# A nanobody against a non-heme iron oxygenase ferredoxin subunit

The target was the ferredoxin subunit of a non-heme iron oxygenase from Acidobacteriota. Every structure and every effect on binding described here came from a prediction, not from an experiment.

Target sequence: MISARPRDSGDACATLPPLPDGGTRRRMGEWVKVIGVSELAPGACMEASVDGRPVALHNVDGTFYATGNTCPHRGGPLGQGMLDGPTLMCPWHAWTWDVRTGENTANPTLRIPTYEVRVEAGDVLVRLADPLP

Starting nanobody, numbered sequentially along the chain: QVQLVETGGGLVQPGGSLKLSCAASGSISGVINRGWYRQAPGKQRELVATMFRDGSTYSEDSVKGRFTISRDNAKNTVYLQMNSLKPEDTAVYYCNALVRSRGMKHYWGQGTQVTVSS

Modelled complex:
């Protein structure tokens, strides 16, 4: 679980949770609460920190998706971008990404990382494990 | 909704110039930016240059200083002036518009071949 809101006492900054890890593979993180579902409206995105790594969280019509926050073009902060449906436009040079897959919409061979998202009991949880295939 | 038609491609010698045109028809009321991509054989499609609604522009480093994007709003047309052409500029050039309308969508022209050959 992770908190994305740099906010009051209970939800400051979450860390990358461990996986059910059969050793020190550590590439699977724990589920980290980012926010409550009501804290990010449909059609909105935001920057978050999960275990100190920058993540962008997107609410696509009630379904949450998580991506890396750094646009690979020139480093633009994706959580500050414009979200319209599943399409995120980077705020700097308007490169566009499908937040569900991480694919660039103009060139599908380009990708940004995506991360697993789970909603439990009104909380949005993110895990920094490797993106699912 | 938006239809884009490129013209102006062709065969040119190194050091030469070409000007590409992209006329748009249909609804353009949600256009975020318009520009040019290119795809060389065996390579990925790459952004060349784009112009935002406010007239600001961006060009990739490989063409900066040689290619200039411009527009004529009355004709709903975007241009790419390509100077000092090199063999590595050989590609199919695609006009593109990114339009905000119930989700951001790319619209593509048919492509026009530019060949720079000594």

The nanobody's CDR3 lay across the target's strand residues M82, D84, T87, L88, M89 and T96, and reached loop residues T105 and A106. CDR2 and the adjoining framework faced the target's H73, R74, H93 and A94, while other framework residues met W95, A106, N107 and T109. Each mutant was made from, and compared with, the best design so far, called the parent sequence.

## CDR3 on the strands and neighboring loop

The first replacement was H106I. The binder's H106 had hydrogen-bonded to the target's T96 and T105 and rested against T105 and A106. The mutant was expected to be a much weaker binder, and no reliable pose emerged. Isoleucine cannot form side-chain hydrogen bonds, which may have mattered beside these threonines.

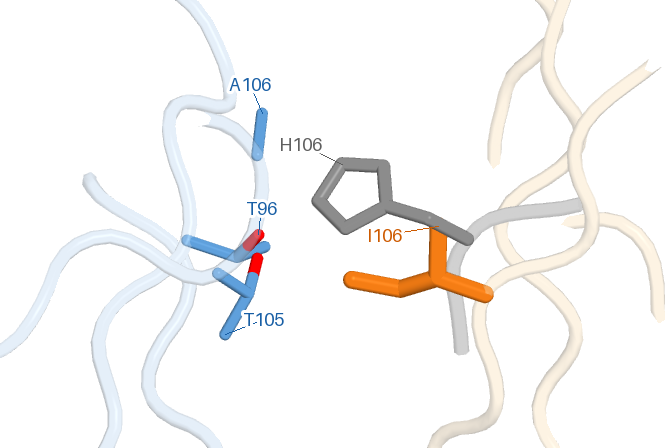
H106I near the target's T96, T105 and A106, with the old side chain gray, the new one orange and target residues blue. Here and below, any dashes link polar atoms that lie close in one sampled model; the description keeps to bonds found in a majority of the models.

H106T put a small polar residue in place of the same histidine. It was predicted to diminish binding sharply, again leaving the pose uncertain. A hydroxyl was evidently not enough, perhaps because threonine lacks the reach and flat ring of histidine.

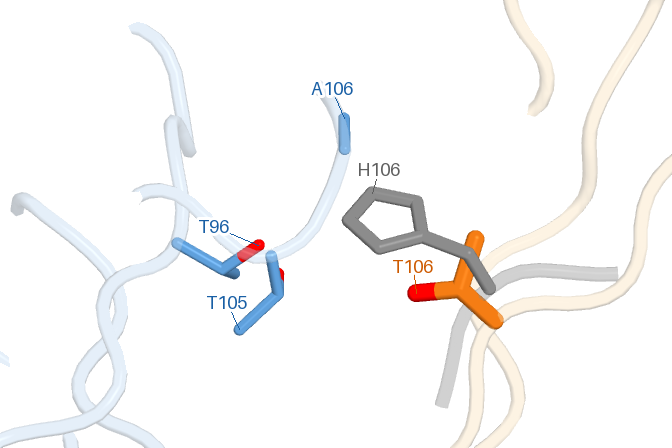
H106T laid onto the parent's pose, with the target's T96, T105 and A106.

M104P replaced the methionine that lay against the target's M82, D84, T87, L88 and M89. This mutant came out far behind in the prediction and could not be placed with confidence. Proline probably covered too little of the patch, and may also have distorted the loop.

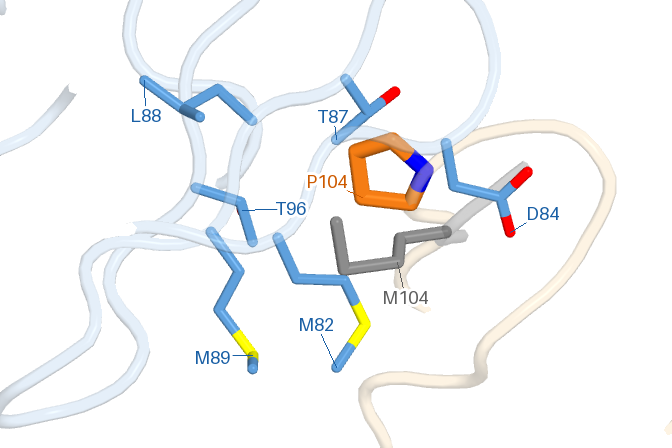
M104P laid onto the parent's pose, with the target's M82, D84, T87, L88, M89 and T96.

## CDR2 and the tip of CDR3

The next mutant combined F52D and M104F, changing the ring that touched the target's H93 and A94 along with the methionine on the strands. It underperformed in silico, with no dependable pose. A charge may have been unwelcome at position 52, but the paired replacements could not be judged separately.

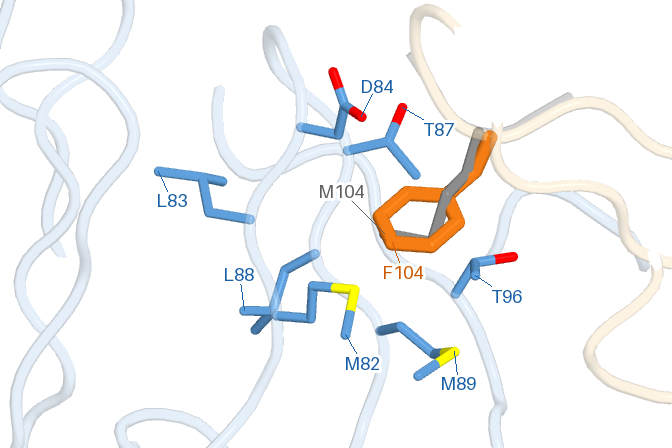
M104F beside the target's M82, D84, T87, M89 and neighboring residues.

F52L alone exchanged the ring against the target's H93 and A94 for an aliphatic side chain. It was predicted to be deleterious, and its placement was uncertain. Hydrophobicity alone seemed insufficient here, suggesting that the ring's size or shape mattered.

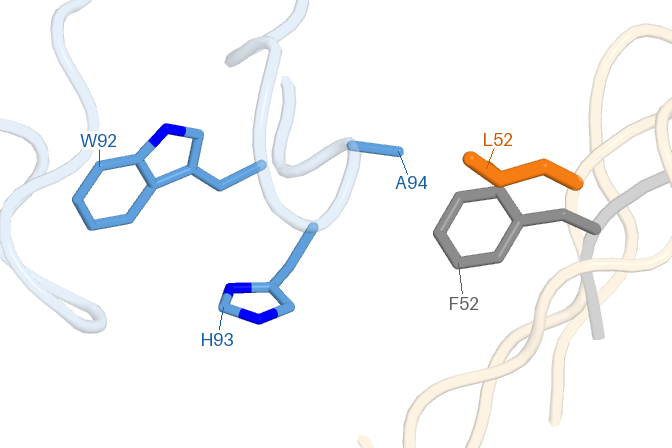
F52L beside the target's W92, H93 and A94.

R102G was then paired with M104F. The binder's R102 had only grazed the target's D84, while M104 covered the strand patch. The pair was predicted to boost binding greatly and became the parent sequence. F104 kept the methionine's contacts, extended to the target's T96 and made a backbone hydrogen bond to T87. G102 still only brushed D84, and the binder's F52 lost touch with A94. The ring plausibly filled the patch better, and glycine may have eased the turn of the loop, but this mutant could not apportion the credit.

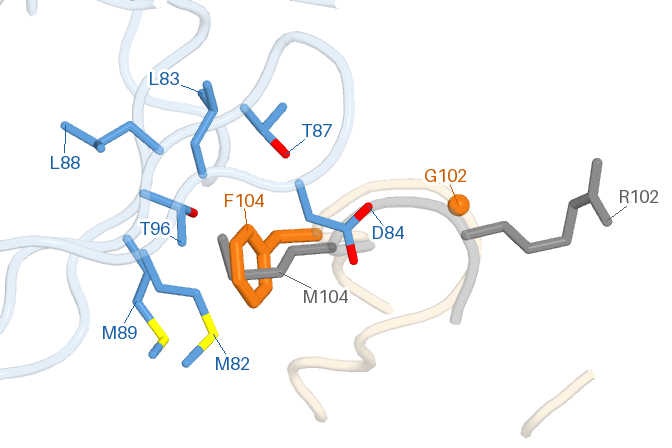
M104F and R102G, with the target's M82, D84, T87, M89, T96 and neighbors.

F52M and Y58D were tried together. In the new parent, F52 touched the target's H93, while Y58 hydrogen-bonded to H73 and R74 and leaned on H73 and H93. The combination was predicted to be roughly neutral and was not kept. M52 touched A94 instead of H93, and D58 formed a salt bridge with R74 while staying against H93. The binder's S59 gained a backbone hydrogen bond to R74 and its L47 met W95, but its Q44 lost a hydrogen bond to T109. Gains and losses may have canceled.

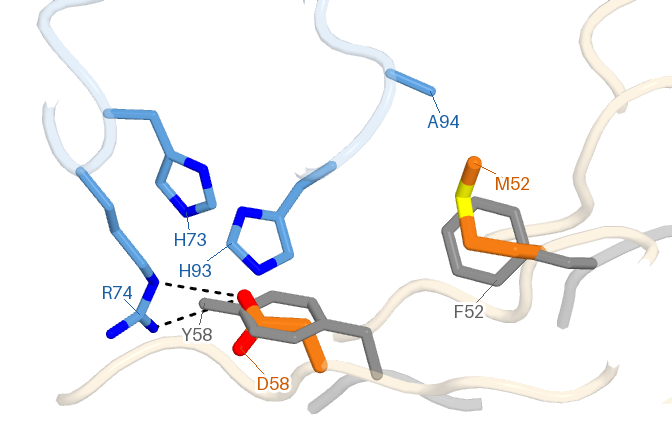
Y58D and F52M, with the target's H73, R74, H93 and A94.

## Along CDR3 and out to CDR2

G103R with H106N changed the glycine whose backbone hydrogen-bonded to the target's D84 and the histidine held by T96 and T105. The mutant was expected to be a far weaker binder and had no trustworthy pose. Asparagine may have been an inadequate stand-in for histidine, though the arginine could equally have been responsible.

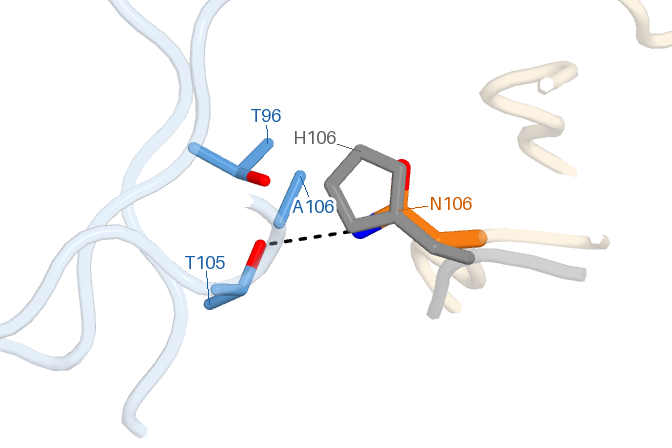
H106N with the target's T96, T105 and A106.

Another mutant carried S56G, at a serine without lasting target contact, and F104M, which returned the ring on the strand patch to methionine. It underperformed badly in silico. G56 likewise stayed clear of the target, while M104 lacked the contacts with L88 and T96 and the backbone bond to T87. The binder's G103 also lost its bond to D84. New contacts from the binder's R45 to A106 and L47 to W95 apparently did not offset a looser CDR3, although S56G may have contributed.

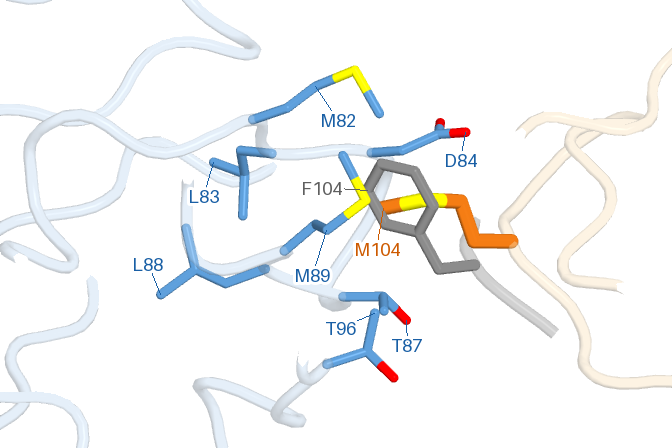
F104M against the target's M82, D84, T87, L88, M89, T96 and L83.

G103R was next tested alone, at the glycine bonded to the target's D84. It was predicted to be strongly deleterious, with no convincing pose. Arginine might seem a natural partner for aspartate, but this position probably needed glycine's small size or backbone freedom.

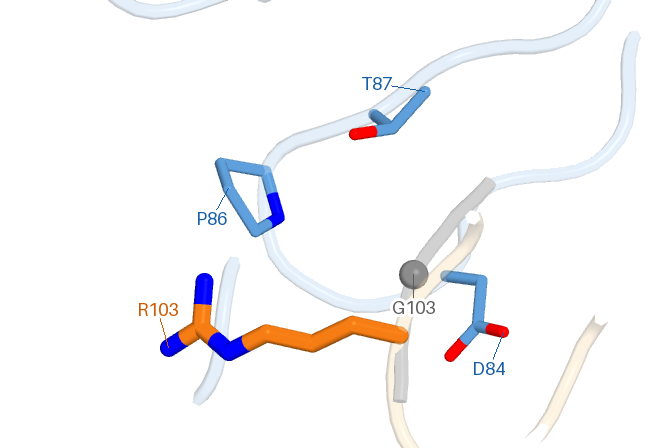
G103R near the target's D84, P86 and T87.

Y58W and H106F replaced the tyrosine facing the target's H73, R74 and H93 and the histidine facing T96, T105 and A106. The mutant fell far behind in the prediction, and its pose was unresolved. Both positions stayed aromatic but lost their original hydrogen-bonding groups, and either change could have been the cause.

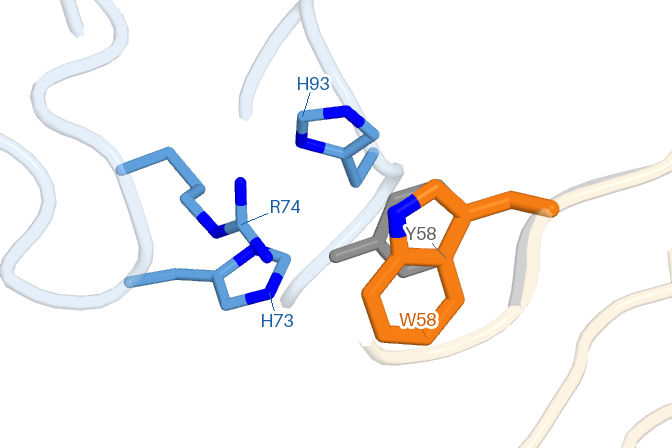
Y58W laid onto the parent's pose, with the target's H73, R74 and H93.

L98Y and R100H altered the leucine against the target's T96 and the arginine that lay on M82 and formed a salt bridge with D84. Together they were predicted to diminish binding severely, and no reliable pose was found. The shorter, mostly neutral histidine would be a poor salt-bridge partner, and tyrosine may have crowded T96, but neither was tested alone.

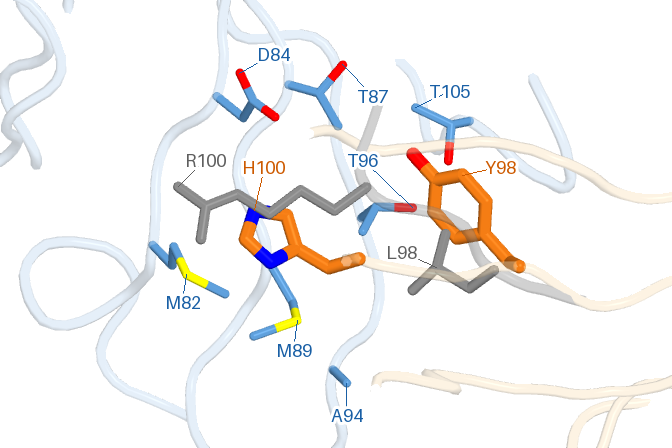
R100H and L98Y, with the target's M82, D84, M89, T96 and nearby residues.

## Positions facing R74 and the strand patch

Y58I replaced the tyrosine that hydrogen-bonded to the target's H73 and R74. It was expected to be a much weaker binder. I58 touched only H93, which suggested that this site needed a polar partner for the H73–R74 loop.

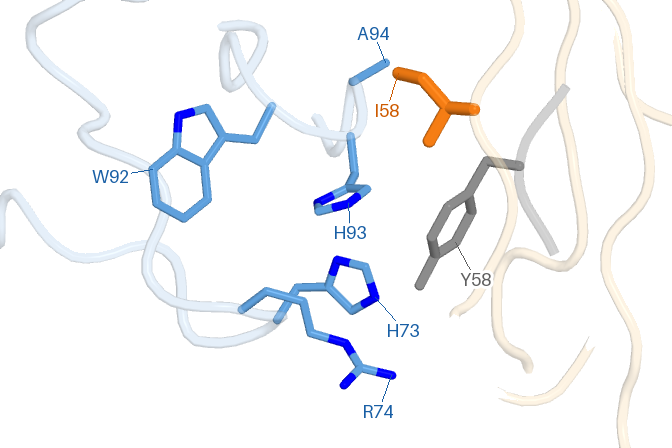
Y58I with the target's H73, R74, W92, H93 and A94.

G103S added a small side chain to the glycine bonded to the target's D84. The mutant came out far behind in the prediction. S103 held no consistent contact with the target, so the backbone bond was gone. With both serine and arginine faring poorly, the loop probably depended on a conformation that favored glycine.

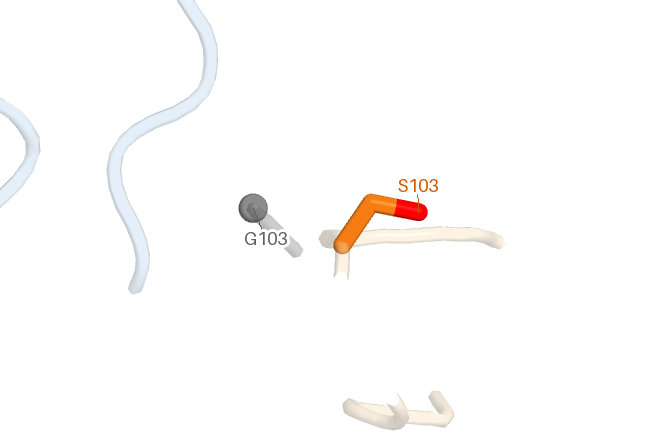
G103S, with the old binder laid onto the new pose and no target residue close enough to draw.

F104V shrank the ring that spanned the target's strands from M82 to T96. It was predicted to be highly deleterious and gave no dependable pose. Valine, though hydrophobic, was likely too short to cover the patch.

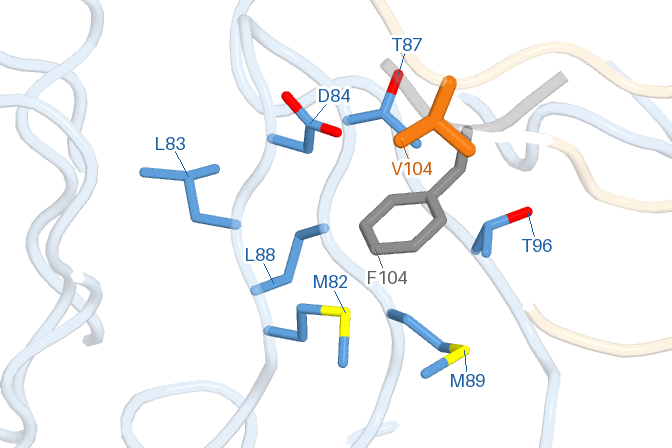
F104V with the target's M82, D84, T87, M89, T96 and neighbors.

F104Y added a hydroxyl to the same ring. This mutant underperformed by a wide margin in silico. Y104 kept the phenylalanine's contacts and added a hydrogen bond to the backbone of the target's M82, while the binder's F52 regained A94. These contacts did not explain the result, although burying a hydroxyl can cost more than its hydrogen bond repays.

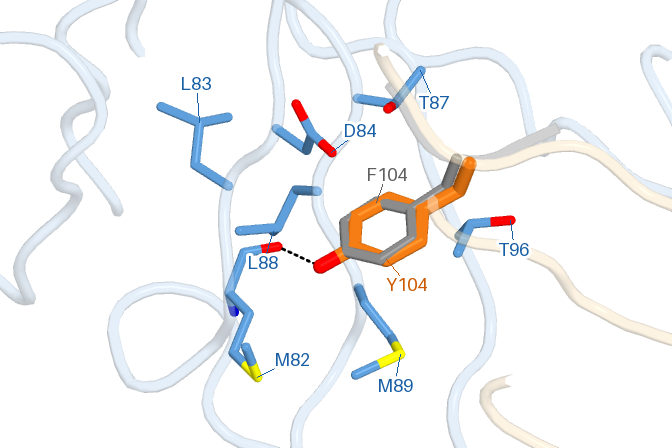
F104Y with the target's M82, D84, T87, M89, T96 and neighbors.

V31I, at a CDR1 valine with no persistent target contact, was combined with F104M on the strand patch. The pair was predicted to diminish binding greatly. I31 also stayed off the target, and M104 again lacked L88, T96 and the backbone bond to T87. The binder's L47 and F52 picked up W95 and A94, while its Y58 lost the bond to R74. Two large losses sharing F104M pointed to the ring's importance, though each included a second replacement.

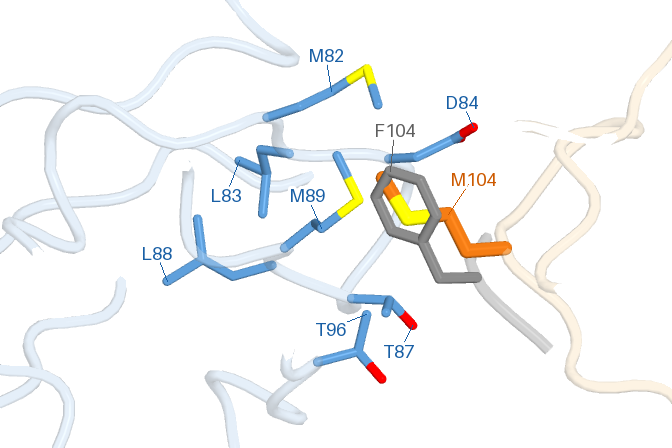
F104M beside the target's M82, D84, T87, L88, M89, T96 and L83.

Y58D was tried alone, replacing the tyrosine that engaged the target's H73, R74 and H93. It outperformed the parent sequence in silico and was carried forward. D58 gave up H73, kept H93 and formed a salt bridge with R74. The binder also gained hydrogen bonds from the S59 backbone to R74 and from R45 to the backbone of A106, plus contact between L47 and W95. Charge pairing probably drove the gain, and the earlier neutral result with F52M suggested that methionine at 52 had offset it.

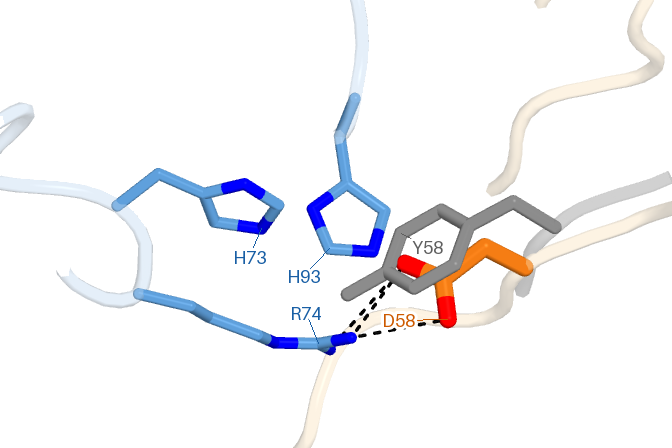
Y58D with the target's H73, R74 and H93.

## The whole interface

The best design carried Y58D, R102G and M104F. It had a confidently modelled interface and was expected to be a far stronger binder than the starting nanobody.

Final sequence: QVQLVETGGGLVQPGGSLKLSCAASGSISGVINRGWYRQAPGKQRELVATMFRDGSTDSEDSVKGRFTISRDNAKNTVYLQMNSLKPEDTAVYYCNALVRSGGFKHYWGQGTQVTVSS

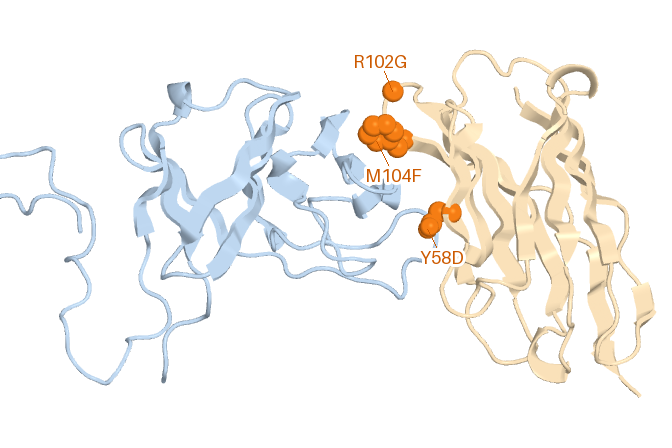
The final complex, with the target pale blue, the binder pale orange and side chains that differ from the start as orange spheres.

The predictions favored phenylalanine at binder position 104, covering the target's strands from M82 to T96, with glycine at 103 bonded through its backbone to D84. Glycine at 102 accompanied the largest gain but was never isolated. They also favored histidine at 106 beside the target's T105 and A106, phenylalanine at 52 against H93, and aspartate at 58, which joined the binder's D61 in pairing with R74. L98 against the target's T96 and R100 paired with D84 appeared worth keeping, though they were only changed together.

The predictions argued against smaller side chains or tyrosine at 104, serine or arginine at 103, isoleucine at 58, leucine at 52, and every substitute tried for the binder's H106. Overall, they favored a closely fitted nonpolar ring on the target's strands, flanked by polar and charged partners for its D84, T105 and R74.